Student: What is the starting design, and how does it sit on its target?

Tutor: It is a nanobody against the recombination protein RecR from Desulfosudis oleivorans.

Target: MLPYPPSIRNAISHLSRLPGIGQKTAERLAMHLLHVPDRAVHELARSLVDLKKNTRMCSVCFTLSDTPVCAICGDPDRNASLLCVVEGPTEVMAIEKTAAFKGVYHVLHGVLSPMDGIGPDDIRIRELVDRVKKGIVKEIVLATDTRVEGEATAAYLVEVLKPFPVTVTRIASGMPAGGEVRYSDPVTLKNAMEKRYAL

Starting nanobody: QVQLQESGGGLVQAGGSLRLSCAASGSIVRRFDMGWYRQAPGKQRELVAHSSVDGNTDYADSVKGRFTISRDNAKNTVYLQMNSLKPEDTAVYYCNAEYRLSPFNPKQYWGQGTQVTVSS

The predicted pose of the binder on its target:
């Protein structure tokens, strides 16, 4: 079988190194790129270079940003006294899609995990504490995942935030919207029953 | 704590084979990018083989077709099968684990290394 020309093989090789992209998918992408206008390929290539060159962490909340301070932290319509702590930048985007949160964020860039050797100094906890010391924040919502590591991180943060005059809240867990009792996993049902409330 | 322990190195004749093992503590083989590096005397440490958590593999040109990296998540162990060994493969081989907590917060661990010597 005749091999692809070197330039095509090289493109396939690099594309196939991306997560979720195998050899056949990389071939389809490379052949598609040969078909599209040259300008579209140049714009794609430039965008990938700019991604690596320009993407940084916001100096305030540590989310992904092209600017020293991200658009959320720089938005005067945001409630700077309400701070949501998340594990990573993708959680910022997930919460923003709800359009329900009007505060600001703090991104830890990880969770505590003793089994993986991830301690408090490996994630942005010190920066969170420094930020709270400034006295602007009045409520901190802990929005780490409700899995073991996320709960451990939340528990640790409660302890380190204890000396400060802030209200610390935890993102609610319970029955998901549209969920059915008989099909829910036991941990979800246990949490929902324990967190029942009066009407 | 995360610990990596290499084994399986030794002396082998040119054309022979060795299988290196990297036993990891915790559950890190399932969740980390794993790699094998080598360092010959007087040279810089170089990547030999890499296995991403997503299942992609990559090899240095000098070892393609001769070396194979693999994972056993159940045993929390990574292997390097080295076939058709050459004297220039002589080096200390290091296991590497990298966990990307986020795009800007990588965490790496290294083993202590195992010596591979290939005689003529």

All structures and binding effects here are computed, not measured. Numbering is sequential along each chain, without an antibody scheme. The nanobody's CDR1 meets target Asp116, and CDR2 meets target Arg17. CDR3 lies along target His109, Ile118 and Asp122, extending Phe104 to a patch formed by target Thr55, Arg56, Met57 and Leu64.

Student: What do the binder edits Gly26→Asp and Leu101→Phe do?

Tutor: They are predicted to impair binding greatly. Gly26 grazes target Met115 and Leu101 rests on target Ile118, but the variant has no reliable placement. A rigid ring may fit poorly where leucine sits, though either edit could be responsible.

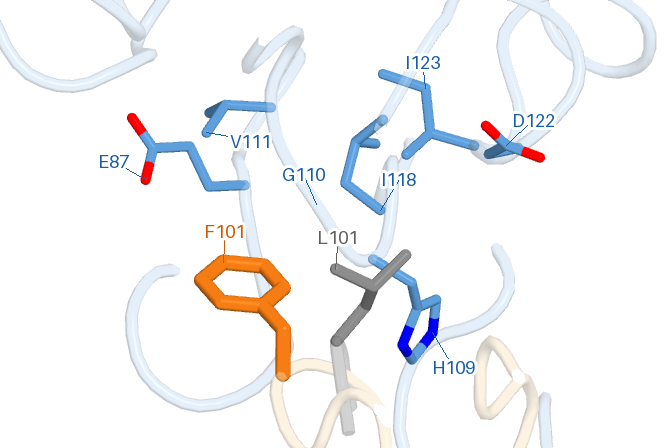
Leu101→Phe near target His109 and Ile118, with the old side chain gray, the new one orange and target residues blue. Here and below, any dashes link polar atoms that lie close in one sampled model; the text goes by what most predictions agree on, which may be fewer bonds.

Student: And Gly26→Tyr, Asp54→Glu and Tyr109→Pro?

Tutor: The predicted effect is strongly negative, and the pose becomes uncertain. Asp54, like Gly26, only brushes the target, at Pro19. Tyr109 hydrogen-bonds to the backbone of target Asp116 and Gly117, which proline's side chain cannot do.

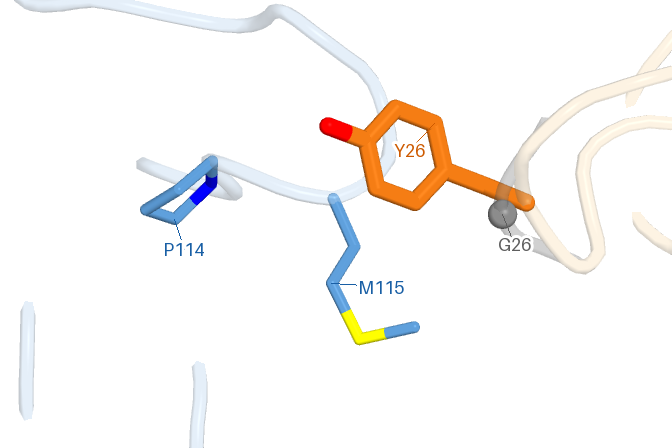
Gly26→Tyr near target Pro114 and Met115, overlaid on the earlier pose.

Student: What about Asn56→Arg with Asn105→Thr?

Tutor: This pair is predicted to impair binding severely, leaving no dependable pose. Asn56 hydrogen-bonds to the backbone of target Arg17, and Asn105 to that of target His109 and Asp122. Arginine might repel Arg17, and threonine may fall short.

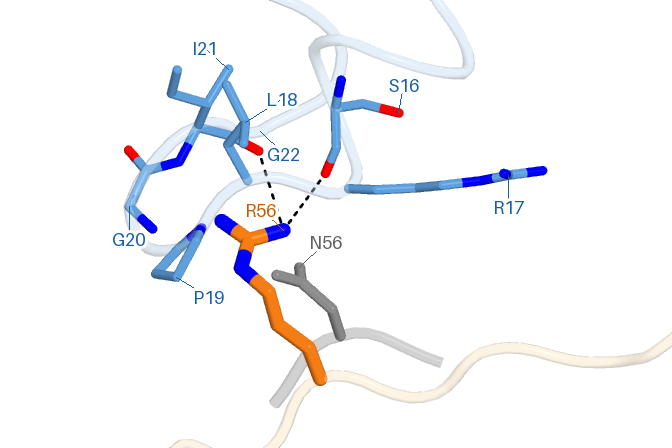
Asn56→Arg near target Arg17 and Pro19.

Student: How do Asp54→Ser and Ser102→Glu fare?

Tutor: Their predicted effect is very negative, and the binder cannot be placed reliably. Ser102 hydrogen-bonds to target His109, so I suspect its replacement matters more than that of the peripheral Asp54.

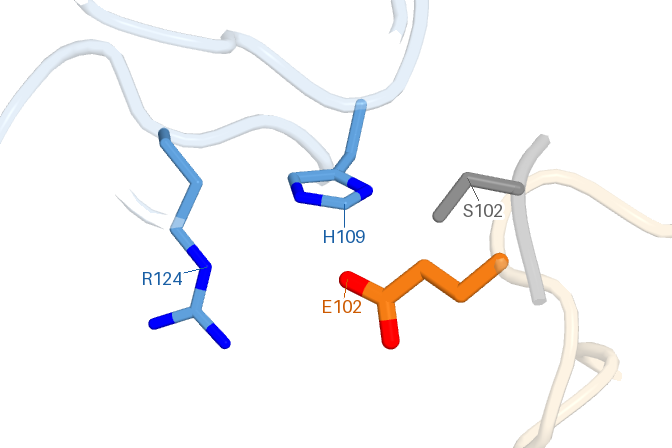
Ser102→Glu near target His109 and Arg124, overlaid on the earlier pose.

Student: Suppose Leu101→Phe comes with Phe104→Lys?

Tutor: That is predicted to impair binding, again without a trustworthy pose. Both original residues make nonpolar contacts, and lysine would bring a positive charge near target Arg56, plausibly a poor match.

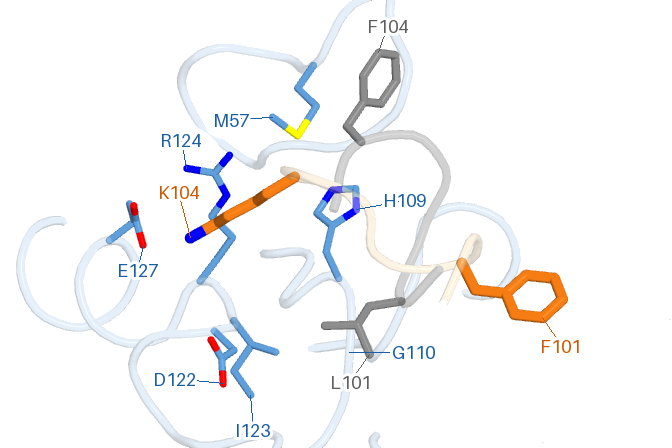
Phe104→Lys and Leu101→Phe near target Met57, His109 and Asp122, overlaid on the earlier pose.

Student: What happens with Phe32→His and Lys107→Asn?

Tutor: The predicted effect is heavily negative, with the placement unresolved. Phe32 leans on target Asp116, while Lys107 lies against target Ile118 and forms a salt bridge with Asp122. Asparagine has neither lysine's reach nor its charge.

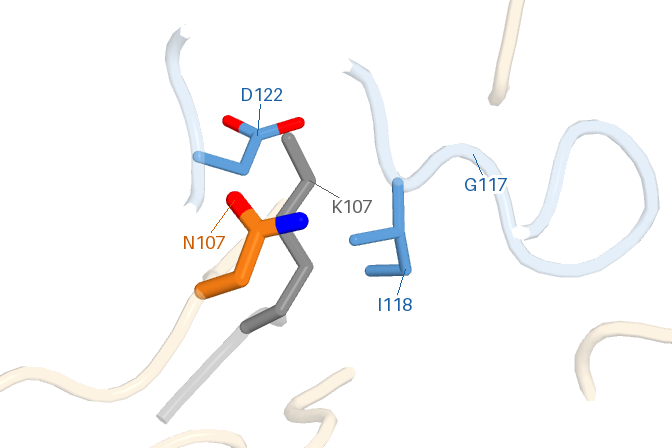
Lys107→Asn near target Gly117, Ile118 and Asp122.

Student: And Arg31→Lys with Phe104→Tyr?

Tutor: Predicted binding is essentially unchanged. Lysine preserves the salt bridge to target Asp116. Tyrosine covers the same patch and adds a hydrogen bond to the backbone of target Thr55, while binder Leu101 gains contact with target Gly110. These additions bring no evident benefit, so the start remains the best design so far.

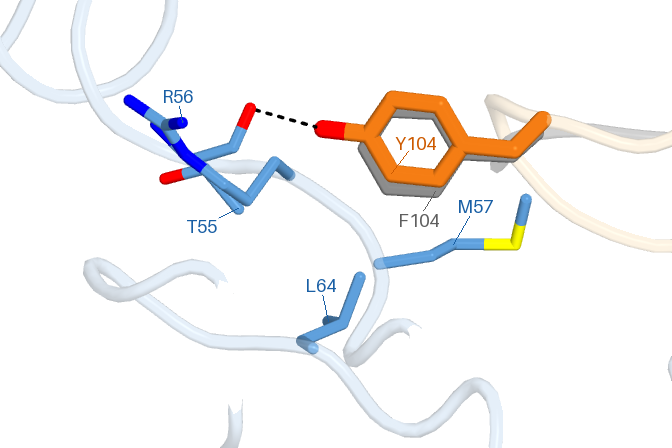
Phe104→Tyr beside target Thr55, Arg56, Met57 and Leu64.

Student: What of Ser102→Leu and Asn105→Glu?

Tutor: They are predicted to impair binding sharply, and no convincing pose emerges. Both original residues hydrogen-bond to target His109. Leucine's side chain cannot, and glutamate may be repelled by target Asp122.

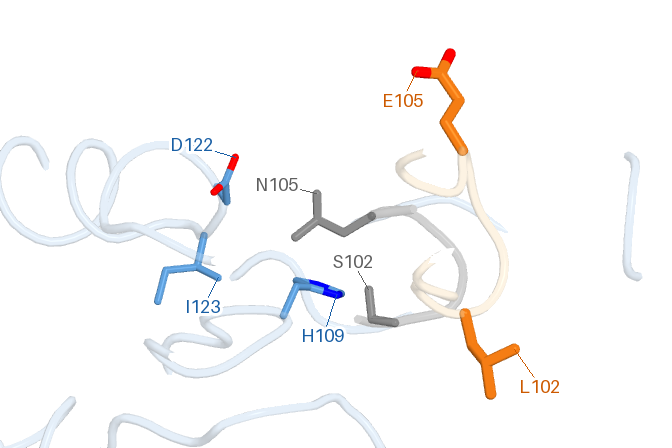
Asn105→Glu and Ser102→Leu near target His109 and Asp122, overlaid on the earlier pose.

Student: How about Phe104→Gln and Tyr109→Asp?

Tutor: This round has a large negative predicted effect and an unsettled pose. Glutamine offers the Met57 patch on the target less nonpolar surface, and aspartate would put like charge near target Asp116. Either could contribute.

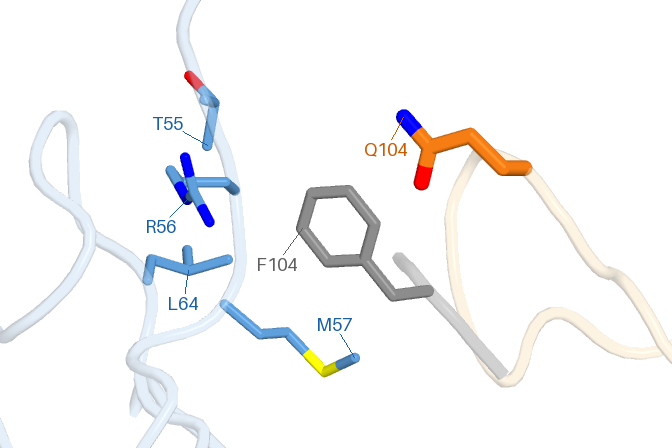
Phe104→Gln near target Thr55, Arg56, Met57 and Leu64, overlaid on the earlier pose.

Student: What do Phe32→Tyr and Phe104→Leu do?

Tutor: They are predicted to improve binding. Tyr32 hydrogen-bonds to the backbone of target Asp116, where phenylalanine merely rested against that residue, though binder Tyr109 loses its bond there. Leu104 keeps the patch covered, and binder Pro103 now meets target Leu64. Neither edit can take sole credit, and both enter the best design so far.

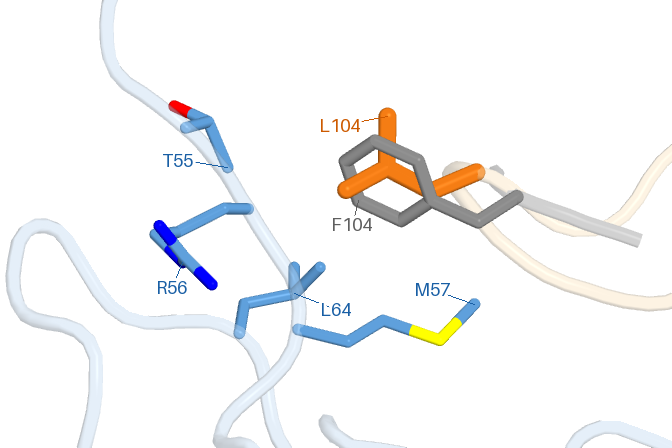
Phe104→Leu beside target Thr55, Arg56, Met57 and Leu64.

Student: From there, what about Pro103→Gln and Leu104→Phe?

Tutor: The predicted effect is negative, so neither is kept. Gln103 only skims target Leu64 and Pro89, whereas proline sat against Leu64. Phe104 touches the same residues as leucine, and binder Lys107 gains a hydrogen bond to the backbone of target Gly117. Losing proline's contact may be costly in this setting.

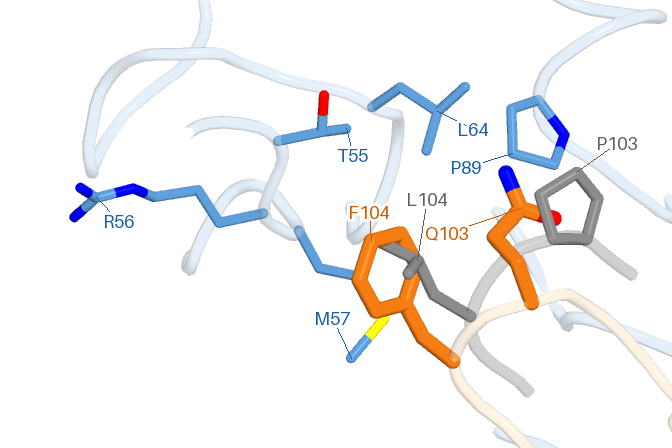
Leu104→Phe and Pro103→Gln near target Met57, Leu64 and Pro89.

Student: And Tyr99→Arg, Leu104→Phe and Pro106→Ser?

Tutor: Together they are predicted to improve binding, giving a new best design so far. Arg99 trades tyrosine's hydrogen bond to target Asp116 for a salt bridge, which may help, and gives up contact with target Ile118. Phe104 holds the patch, although binder Pro103 leaves target Leu64. Neither residue at 106 touches the target consistently.

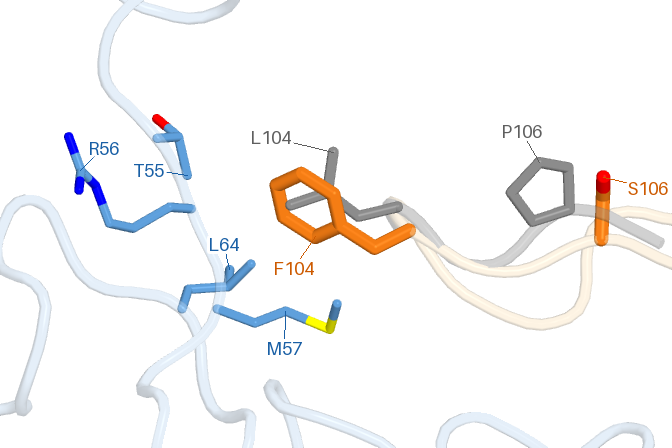
Leu104→Phe and Pro106→Ser, with target Thr55, Arg56, Met57 and Leu64.

Student: What follows from Asp58→Tyr and Ser102→Leu?

Tutor: The predicted effect is strongly negative, with no credible pose. Tyrosine cannot reproduce Asp58's salt bridge to target Arg17, and leucine cannot supply serine's hydrogen bond to target His109.

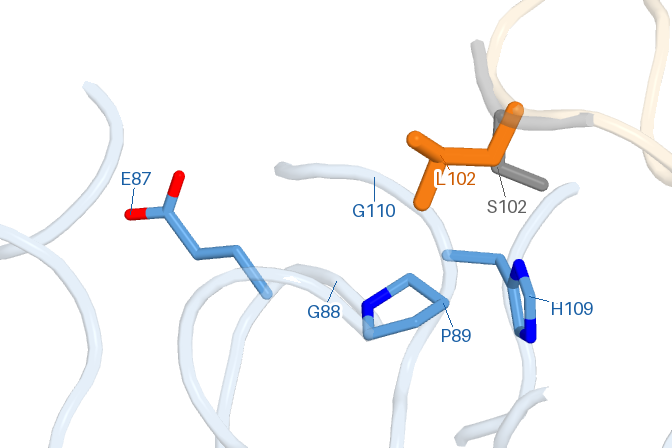
Ser102→Leu near target Glu87, Pro89 and His109.

Student: What if Asp58→Tyr comes with Ser102→Glu instead?

Tutor: That too is predicted to impair binding greatly. Tyr58 still touches target Arg17, without the salt bridge. Glu102 lies against target Gly88, Pro89 and His109 but loses the hydrogen bond. Broader contact apparently cannot replace those polar links.

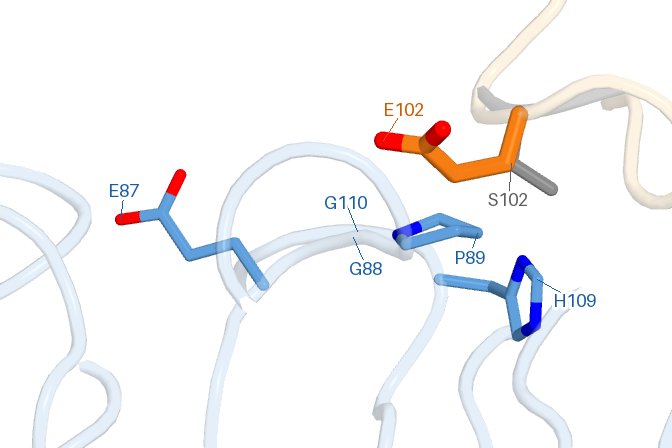
Ser102→Glu near target Gly88, Pro89 and His109.

Student: How do Arg99→Val and Pro103→Gln fare?

Tutor: Their predicted effect is positive, and both join the best design so far. Val99 surrenders the salt bridge to target Asp116 and only grazes Ile118. Gln103 settles against target Pro89, which proline just brushed. Binder Tyr32 shifts its hydrogen bond from Asp116's backbone to its side chain, and binder Asn56 regains its bond to the backbone of target Arg17. Evidently the salt bridge is dispensable, and the value of Gln103 may depend on its neighbors.

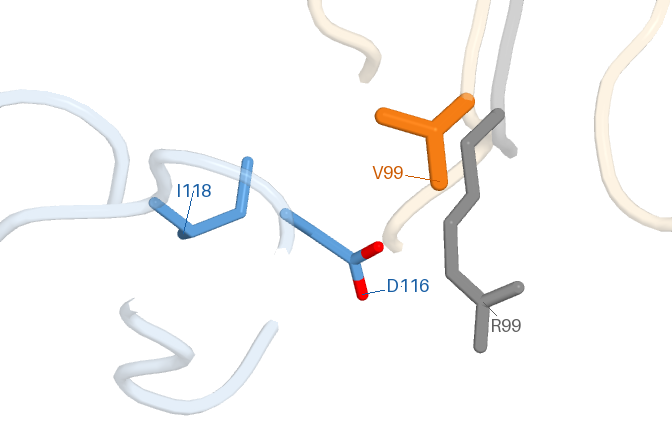
Arg99→Val near target Asp116 and Ile118.

Student: What about Leu101→Ser and Phe104→Glu?

Tutor: These are predicted to impair binding severely. Ser101 still touches target Ile118, now joined by binder Val99, and hydrogen-bonds to the backbone of target His109. However, Glu104 leaves target Thr55, Arg56 and Met57, lying instead against Leu64, Pro89 and His109. Binder Asn105 and Thr57 lose hydrogen bonds to target His109 and Arg17, respectively. A charge seems ill suited to the patch.

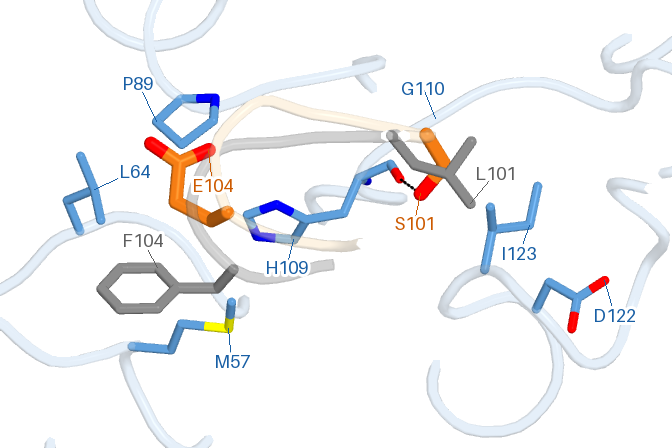
Phe104→Glu and Leu101→Ser near target Met57, Leu64, Pro89 and His109.

Student: And Asn56→Ser with Tyr109→Arg?

Tutor: The predicted effect is negative. The shorter Ser56 loses hold of target Arg17, and binder Thr57's backbone bond to it also disappears. Arg109 bonds to the backbone of target Gly117 rather than Asp116, while binder Tyr32 returns to Asp116's backbone. The loosened grip on Arg17 is a plausible cause.

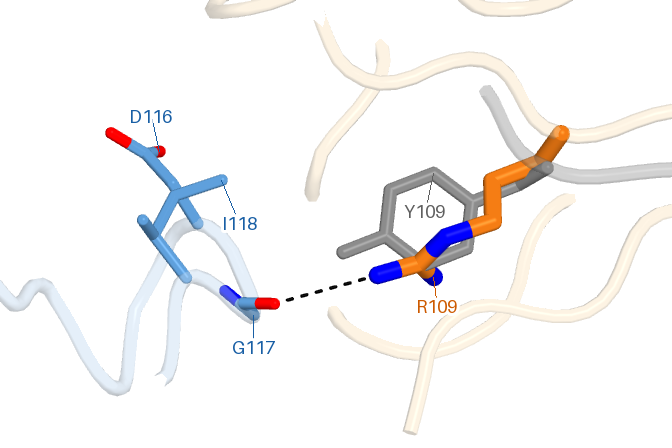
Tyr109→Arg near target Asp116, Gly117 and Ile118.

Student: Which design comes out best overall?

Tutor: The one carrying Phe32→Tyr, Tyr99→Val, Pro103→Gln and Pro106→Ser, with Phe104 restored. It is predicted to bind far better than the start, though its modelled interface is only moderately certain.

Final nanobody: QVQLQESGGGLVQAGGSLRLSCAASGSIVRRYDMGWYRQAPGKQRELVAHSSVDGNTDYADSVKGRFTISRDNAKNTVYLQMNSLKPEDTAVYYCNAEVRLSQFNSKQYWGQGTQVTVSS

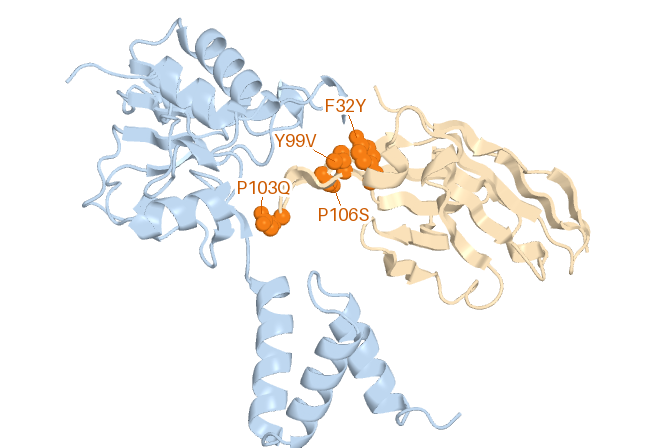
The whole final complex, with the target pale blue, the binder pale orange and side chains differing from the start as orange spheres.

Student: So what does this target want from a binder?

Tutor: The predictions favor meeting target Asp116 with a positive residue at binder position 31 and hydrogen-bonding tyrosines at 32 and 109. They favor Asn56 and Asp58 for target Arg17, and the compact, polar Ser102 and Asn105 for target His109. Leu101 suits target Ile118, while Lys107 offers both a long chain for Ile118 and a charge for target Asp122. The patch around target Met57 and Leu64 takes phenylalanine, tyrosine or leucine at 104. Positions 99 and 103 look more adaptable, with valine and glutamine in the best combination.

The predictions disfavor lysine, glutamate or glutamine at 104, larger residues at 102, and giving up the salt bridges at 58 and 107. Since every round combines edits, each single-position preference remains an inference.